A nanobody against ribosomal protein bS20

The starting design is a 120-residue nanobody that sets all three CDR loops against helices of small ribosomal subunit protein bS20 from Chloroflexota. None of these binders has been made or tested, so structures and outcomes alike are computed.

Target: MANTPSAKKRIRGTERKTARNKMRRSKLRTAVRGAREALAQTAPDAAHKAVMEAISHLDKAAGKRVIHRKNAARRKGRLMKQLSALENKK

Starting nanobody: QVQLQESGGGLVQPGGSLRLSCAASGSGLYIKEMGWYRQTPGNQRELVATIDYFGSTNYADSLKGRFTISRENAENTVYLQMNSLKPEDTAIYYCKYTLIQGNGPDEDYWGQGTQVTVSS

Modelled complex:
């Protein structure tokens, strides 16, 4: 089954997608953690940049179907609400 | 309410240069992407260049490196430096901003357009 030429090509394609998705998830986790840390430190300029970075990764992960679009939208909304609240306190 | 104001268009001779600018009015804006598009009569609006929040750019292939997009985040302003202008570059140039909305889809805003005319 897995030893036919067609099956071998499909297996290689799946391995590349899995590696890319793992990297995208790791970058997303790092970016979201960075945004949450910057928001918690109440540093508006650092939080602004970090949230914009996390949103970029959320959009990309949703566009590549690494996460569901509704999941991405919910997390974006939460980050934006926290950022807006922090910037308005200035 | 976001309003976009383009400037810098006008009449220029072939081989000349112009710098377009576009500023967004408003506070608390979260601008994901800015860009320039152009349109000639009877044709669809075509991409010229985009730039994202982090400075990553995308250009229409036909411009062959003659145009440079840049942005100033502190002033919510995008620029288009147009060099080596040709009569074929004559068009209305529009800026476009894509804003992040916390409670909905991203929103696109367009400027009113500025005329660029390249003629002897």
């Amino acid at each position: 089954m897995a030893n036919t030429p067609s099956a071998k090509k499909r297996i290689r394609g799946t391995e590349r997608k899995t590696a890319r998705n793992k990297m995208r998830r790791s970058k997303l986790r790092t970016a979201v953690r960075g945004a949450r840390e910057a928001l918690a430190q109440t540093a508006p300029d650092a939080a602004h940049k970090a949230v914009m970075e996390a949103i970029s990764h959320l959009d990309k992960a949703a566009g590549k179907r690494v996460i569901h679009r509704k999941n991405a939208a919910r997390r974006k909304g939460r980050l934006m609400k926290q950022l807006s609240a922090l910037e308005n306190k200035k | 309410q976001v309003q976009l104001q383009e400037s810098g268009g006008g009449l220029v001779q072939p081989g000349g240069s112009l710098r377009l600018s576009c500023a967004a009015s408003g506070s608390g804006l979260y601008i994901k992407e800015m860009g320039w598009y152009r349109q000639t009569p009877g044709n669809q609006r075509e991409l010229v260049a985009t730039i994202d929040y982090f400075g990553s750019t995308n250009y229409a292939d036909s411009l062959k490196g003659r145009f440079t997009i840049s942005r100033e985040n502190a002033e919510n302003t995008v620029y288009l430096q147009m060099n080596s202008l040709k009569p074929e570059d004559t068009a209305i140039y529009y800026c476009k901003y894509t804003l992040i909305q916390g409670n909905g889809p991203d929103e696109d805003y367009w400027g009113q357009g500025t005329q660029v005319t390249v003629s002897s």

Residues are numbered sequentially along each chain, not by an antibody scheme. In CDR1, Tyr30 lies against the target's His48, Met80, Leu83 and Glu87, hydrogen bonding to the last, while Lys32 pairs with the target's Asp59. In CDR2, Tyr53 covers the target's His48 and Met52, and Phe54 its Met52 and Glu53. In CDR3, Ile100 rests on the target's Met52, Ile55 and Met80, and Asp106 forms a salt bridge with its Lys76 while sitting near its similarly charged Asp59. Each step makes one substitution in the best design so far, the template.

Relative to the starting template, Asp106→Glu greatly weakens the predicted association. The aspartate sits between attraction to the target's Lys76 and repulsion from its Asp59. An extra methylene might upset that balance, but the variant has no reliable pose in which to check.

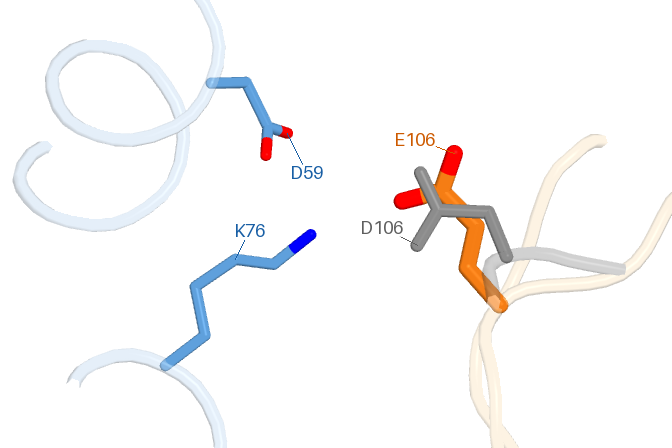
Asp106→Glu overlaid on the earlier pose near the target's Asp59 and Lys76, with the old side chain gray, the new one orange and target residues blue. Dashes in these pictures mark polar contacts in a single prediction; some don't hold up in repeat predictions, and the text doesn't count them.

With Pro105→Leu in place, predicted binding rises, and this becomes the template. Neither residue makes lasting contact with the target, and the binder's Asp106 actually loses its salt bridge to the target's Lys76. Releasing proline's backbone constraint may let CDR3 settle better.

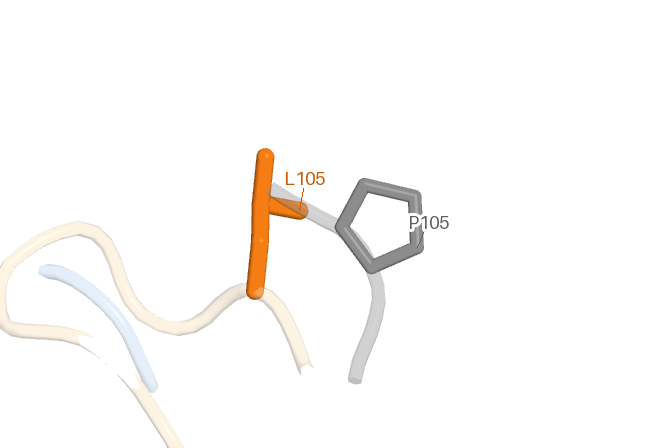
Pro105→Leu, with no target residue near enough to draw.

After Gly104→Asp, the binder likely binds far more loosely. The glycine grazes the target's Lys76, Gly77 and Met80, and the variant cannot be placed with confidence. There may be little room here for a side chain, even one that could complement the lysine.

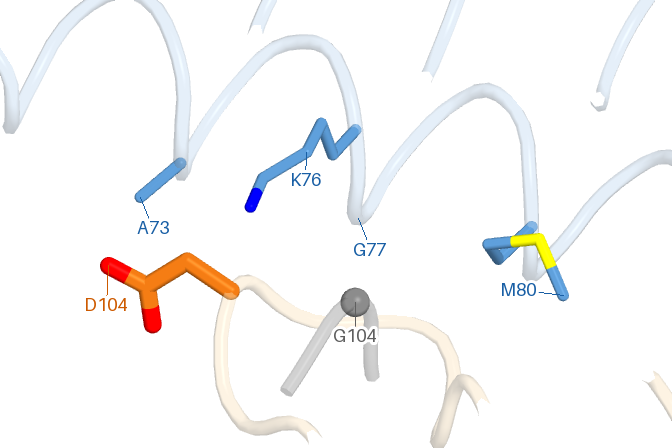
Gly104→Asp overlaid on the earlier pose, beside the target's Ala73, Lys76, Gly77 and Met80.

Compared with the template, Tyr30→Phe weakens the modelled association. The ring still lies against the target's His48, Met80, Leu83 and Glu87, but the hydrogen bond to Glu87 goes with the hydroxyl. That suggests the polar contact adds something to the packing.

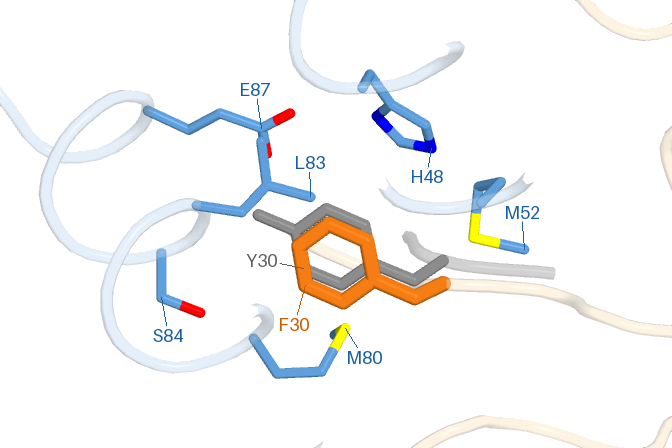
Tyr30→Phe among the target's His48, Met52, Met80, Leu83, Ser84 and Glu87.

With Gln101→Arg, predicted binding rises, and the arginine joins Leu105 in the template. Old and new residues both only brush the target's Met80, and no salt bridge appears, so the contacts leave the gain unexplained.

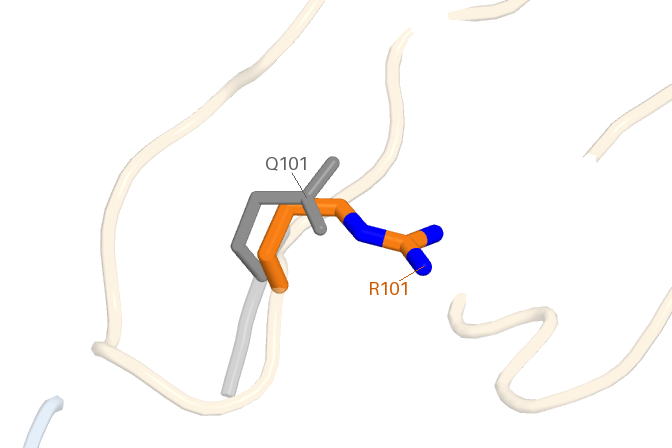
Gln101→Arg, with no target residue within drawing range.

After Gly102→Arg, the binder likely binds as before, and glycine stays. Light contact with the target's Gly77, Met80, Lys81 and Ser84 gives way to packing on Ser84. The position apparently has room for a long side chain but little to offer it.

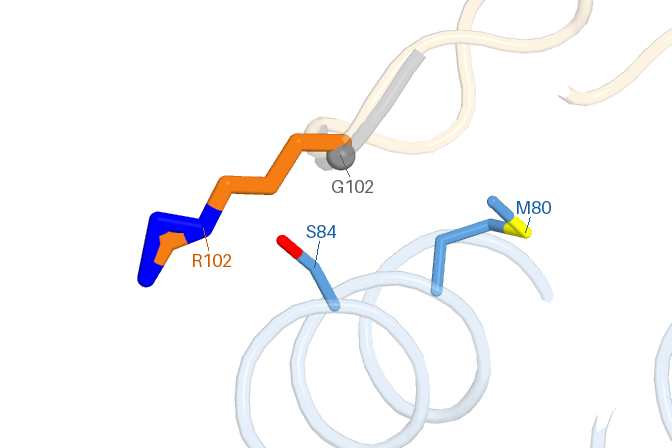
Gly102→Arg beside the target's Met80 and Ser84.

Against the template, Tyr30→Asn weakens the predicted association. Asparagine keeps the target's Met80 and hydrogen bonds to its His48, as the binder's Tyr53 now does too. However, the packing on the target's Leu83, Ser84 and Glu87 is gone, along with the bond to Glu87. The new polar contacts seem a poor exchange for the ring's reach.

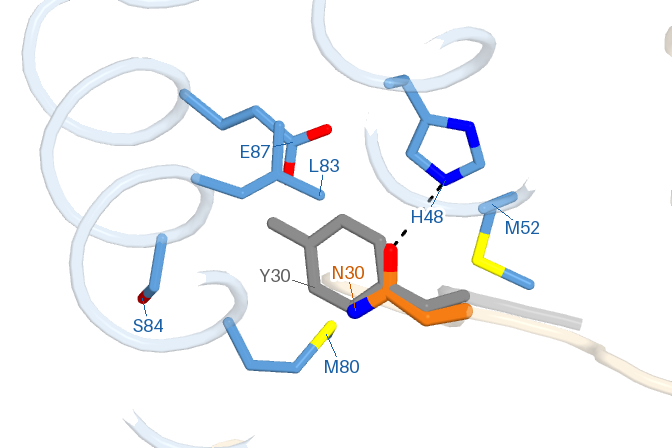
Tyr30→Asn with the target's His48, Met52, Met80, Leu83, Ser84 and Glu87.

With Asn103→Tyr in place, computed binding falls sharply. Asparagine skims the target's Gly77, and tyrosine adds only a glancing contact with its Ala73. The binder's Lys32 even ends up clear of the target's like-charged Lys76, so the contacts do not account for the drop.

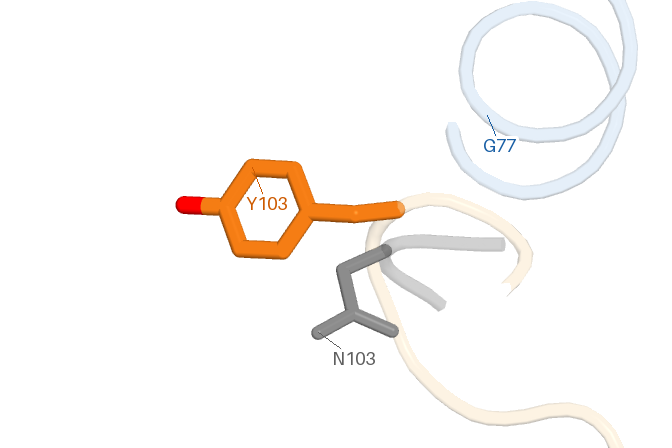
Asn103→Tyr near the target's Gly77.

After Ile100→Met, the binder likely binds much more loosely. Isoleucine nestles against the target's Met52, Ile55, Lys76 and Met80, whereas methionine keeps only Ile55 and Met80. Both are hydrophobic, so the compact, branched shape is probably what suits this patch.

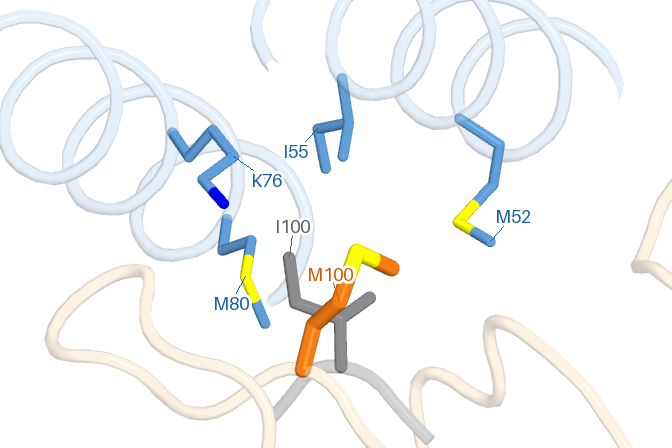
Ile100→Met among the target's Met52, Ile55, Lys76 and Met80.

Relative to the template, Gly104→Val greatly weakens the predicted association. Valine leans on the target's Ala73 and gives up glycine's light contacts with Lys76, Gly77 and Met80. Taken with the aspartate result, this suggests the loop needs glycine's small size or backbone freedom here.

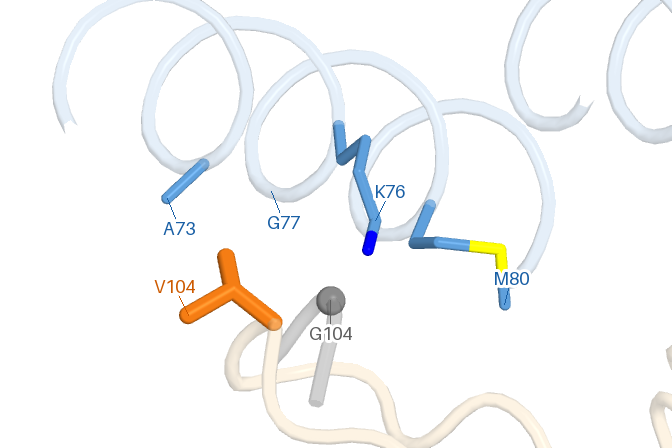
Gly104→Val beside the target's Ala73, Lys76, Gly77 and Met80.

With Ile100→Gln, predicted binding falls. The binder adopts a different pose, in which glutamine rests on and hydrogen bonds to the target's His48, away from isoleucine's partners. A polar amide is presumably ill suited to the greasy surface of the target's Met52, Ile55 and Met80.

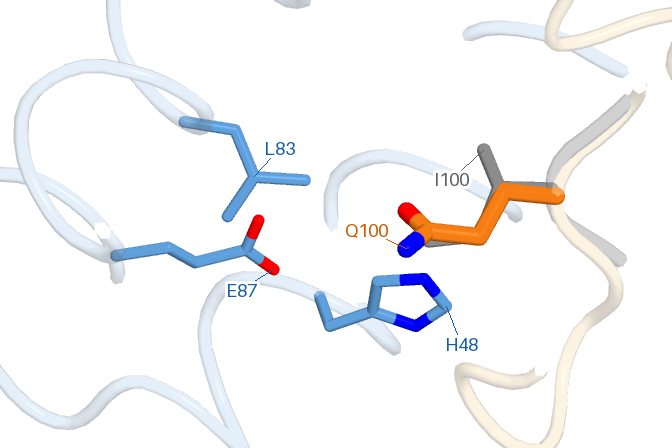
Ile100→Gln with the old binder overlaid on the new pose, near the target's His48, Leu83 and Glu87.

After Ile100→Phe, the binder likely binds far more loosely. No dependable pose emerges to compare with isoleucine's seat on the target's Met52, Ile55, Lys76 and Met80. The ring may be too bulky, which again points to shape mattering alongside hydrophobicity.

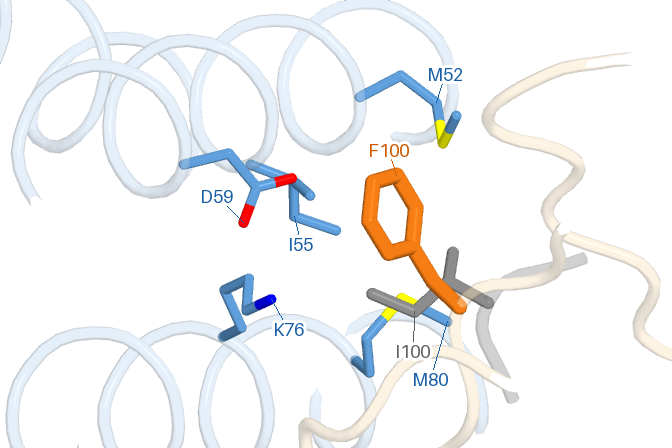
Ile100→Phe with the target's Met52, Ile55, Asp59, Lys76 and Met80.

Compared with the template, Tyr30→Trp strengthens the predicted association and is carried forward. Tryptophan keeps the target's Met80, Leu83, Ser84 and Glu87, including a hydrogen bond to Glu87, and trades His48 for Met52. The binder's Tyr53 also leaves the target's His48. Indole plausibly supplies both the donor that phenylalanine lacks and the broad surface that asparagine lacks.

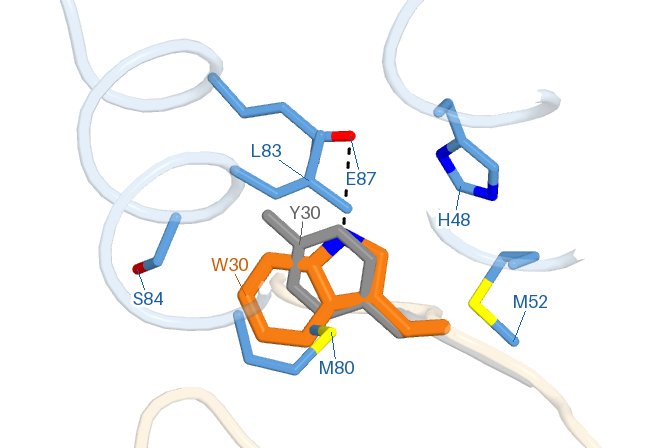
Tyr30→Trp among the target's His48, Met52, Met80, Leu83, Ser84 and Glu87.

With Leu29→Tyr in place, modelled binding falls. Leucine just reaches the target's His48, while tyrosine makes no persistent contact. Elsewhere, the binder's Trp30 and Tyr53 gain the target's His48 and Phe54 gains its Met52, but Ile100 loses its Lys76. The effect looks indirect, perhaps through the way CDR1 is held.

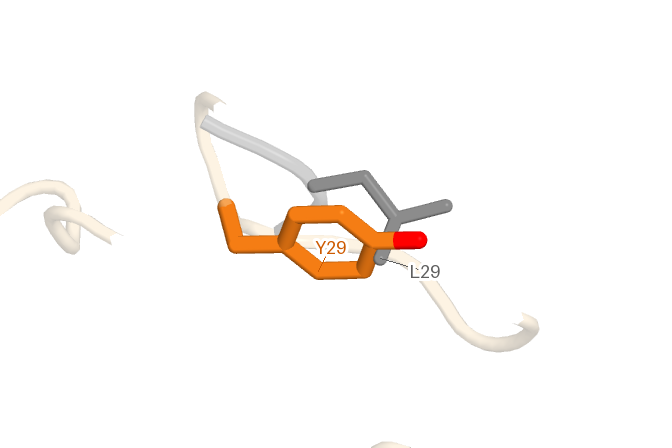
Leu29→Tyr with the old binder overlaid on the new pose and no target residue near enough to draw.

After Gly102→Pro, the binder likely binds as before, so the template stands. In this template, the glycine makes a backbone-to-backbone hydrogen bond with the target's Lys81. Proline replaces that with packing on the target's Ser84, and the binder's Trp30 picks up the target's His48, an apparently even trade.

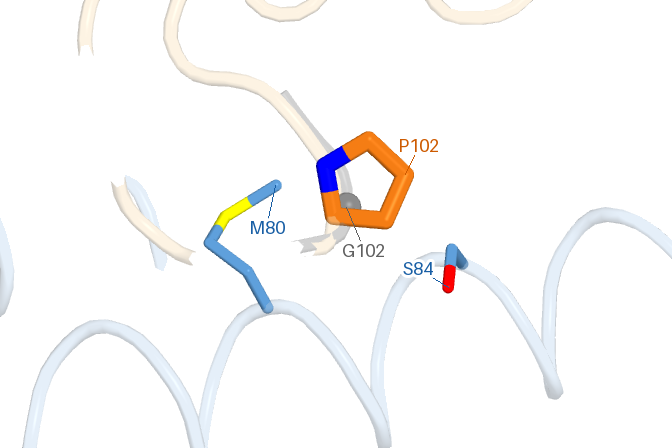
Gly102→Pro beside the target's Met80 and Ser84.

Against the template, Lys32→Asp greatly weakens the predicted association. Lysine lies on the target's Ile55 and pairs with its Asp59, despite the nearby positive Lys76. The variant has no trustworthy pose, but reversing the charge would be expected to turn that salt bridge into repulsion.

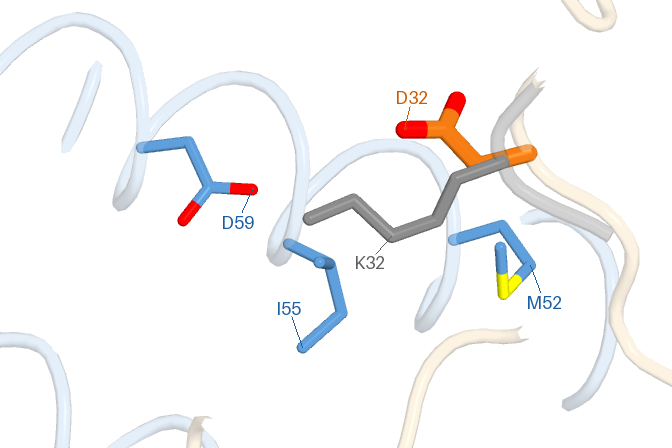
Lys32→Asp overlaid on the earlier pose, near the target's Met52, Ile55 and Asp59.

With Leu29→Ser, predicted binding falls steeply. A backbone hydrogen bond to the target's His48 appears, and the binder's Trp30, Tyr53 and Phe54 gain the same contacts as with Tyr29. Meanwhile Lys32, Phe54 and Ile100 lose their packing on the target's Ile55, Ser56 and Lys76, respectively. Since both replacements shift contacts across the interface, leucine may help set how the loops sit.

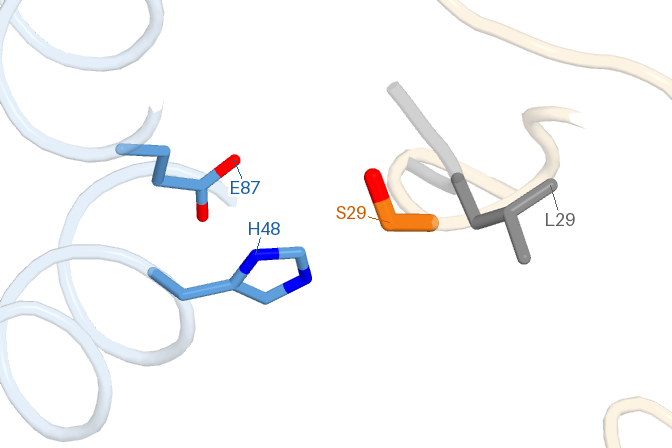
Leu29→Ser with the target's His48 and Glu87.

After Gly102→Asp, the binder likely binds about as tightly, and the substitution is not kept. The backbone bond to the target's Lys81 gives way to faint contacts with Gly77, Met80, Lys81 and Ser84, and the binder's Tyr53 regains the target's His48. As with arginine, charge seems to count for little here.

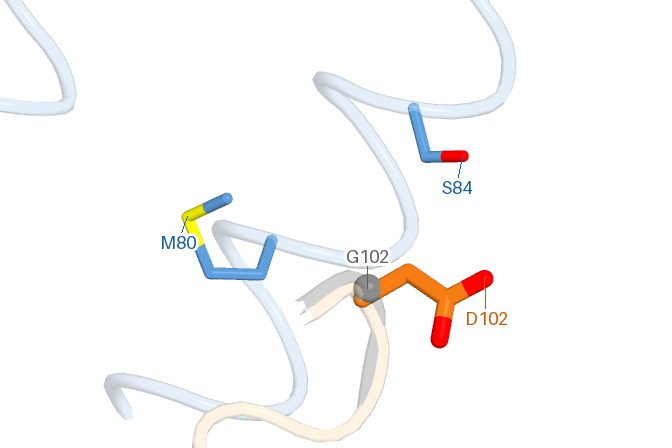
Gly102→Asp beside the target's Met80 and Ser84.

Relative to the template, Gly102→His leaves the predicted association essentially unchanged. Histidine only grazes the same target residues as aspartate, and it too lacks the backbone bond to the target's Lys81. That bond appears dispensable.

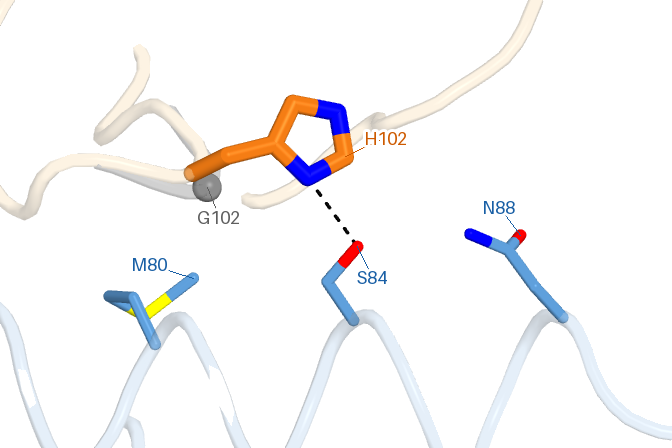
Gly102→His near the target's Met80, Ser84 and Asn88.

The best design overall carries Tyr30→Trp, Gln101→Arg and Pro105→Leu. It is predicted to bind far better than the start, though its modelled interface is only moderately certain.

Final nanobody: QVQLQESGGGLVQPGGSLRLSCAASGSGLWIKEMGWYRQTPGNQRELVATIDYFGSTNYADSLKGRFTISRENAENTVYLQMNSLKPEDTAIYYCKYTLIRGNGLDEDYWGQGTQVTVSS

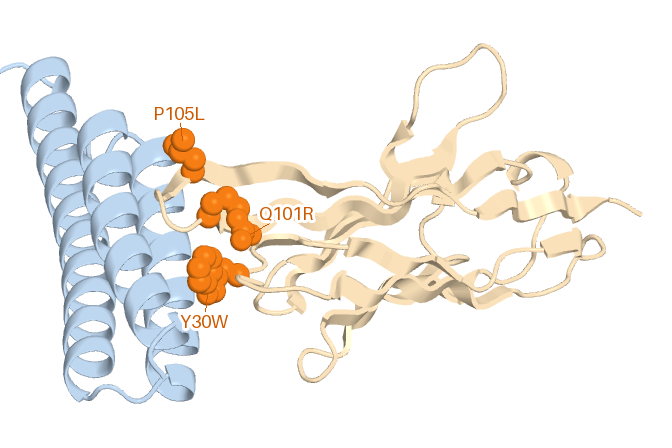
The final complex, with the target pale blue, the binder pale orange and the side chains that differ from the start as orange spheres.

For this target, the predictions favor covering the hydrophobic surface around its Met52, Ile55, Met80 and Leu83 while meeting the acidic residues alongside. Binder position 30 does best with a large aromatic that can donate a hydrogen bond to the target's Glu87, position 100 with compact, branched isoleucine, and position 32 with lysine facing the target's Asp59. The binder's Tyr53 and Phe54, never varied, add aromatic packing on the target's Met52, Glu53 and Ser56.

Around that core, the predictions favor Arg101 and Leu105 in the binder and retaining its Leu29, Asn103, Gly104 and Asp106, even though these contribute little direct contact. Position 102 tolerates everything tried. They argue against an acid at 32, a side chain at 104, a longer, bulkier or polar residue at 100, and giving up either the ring or the hydrogen bond donor at 30.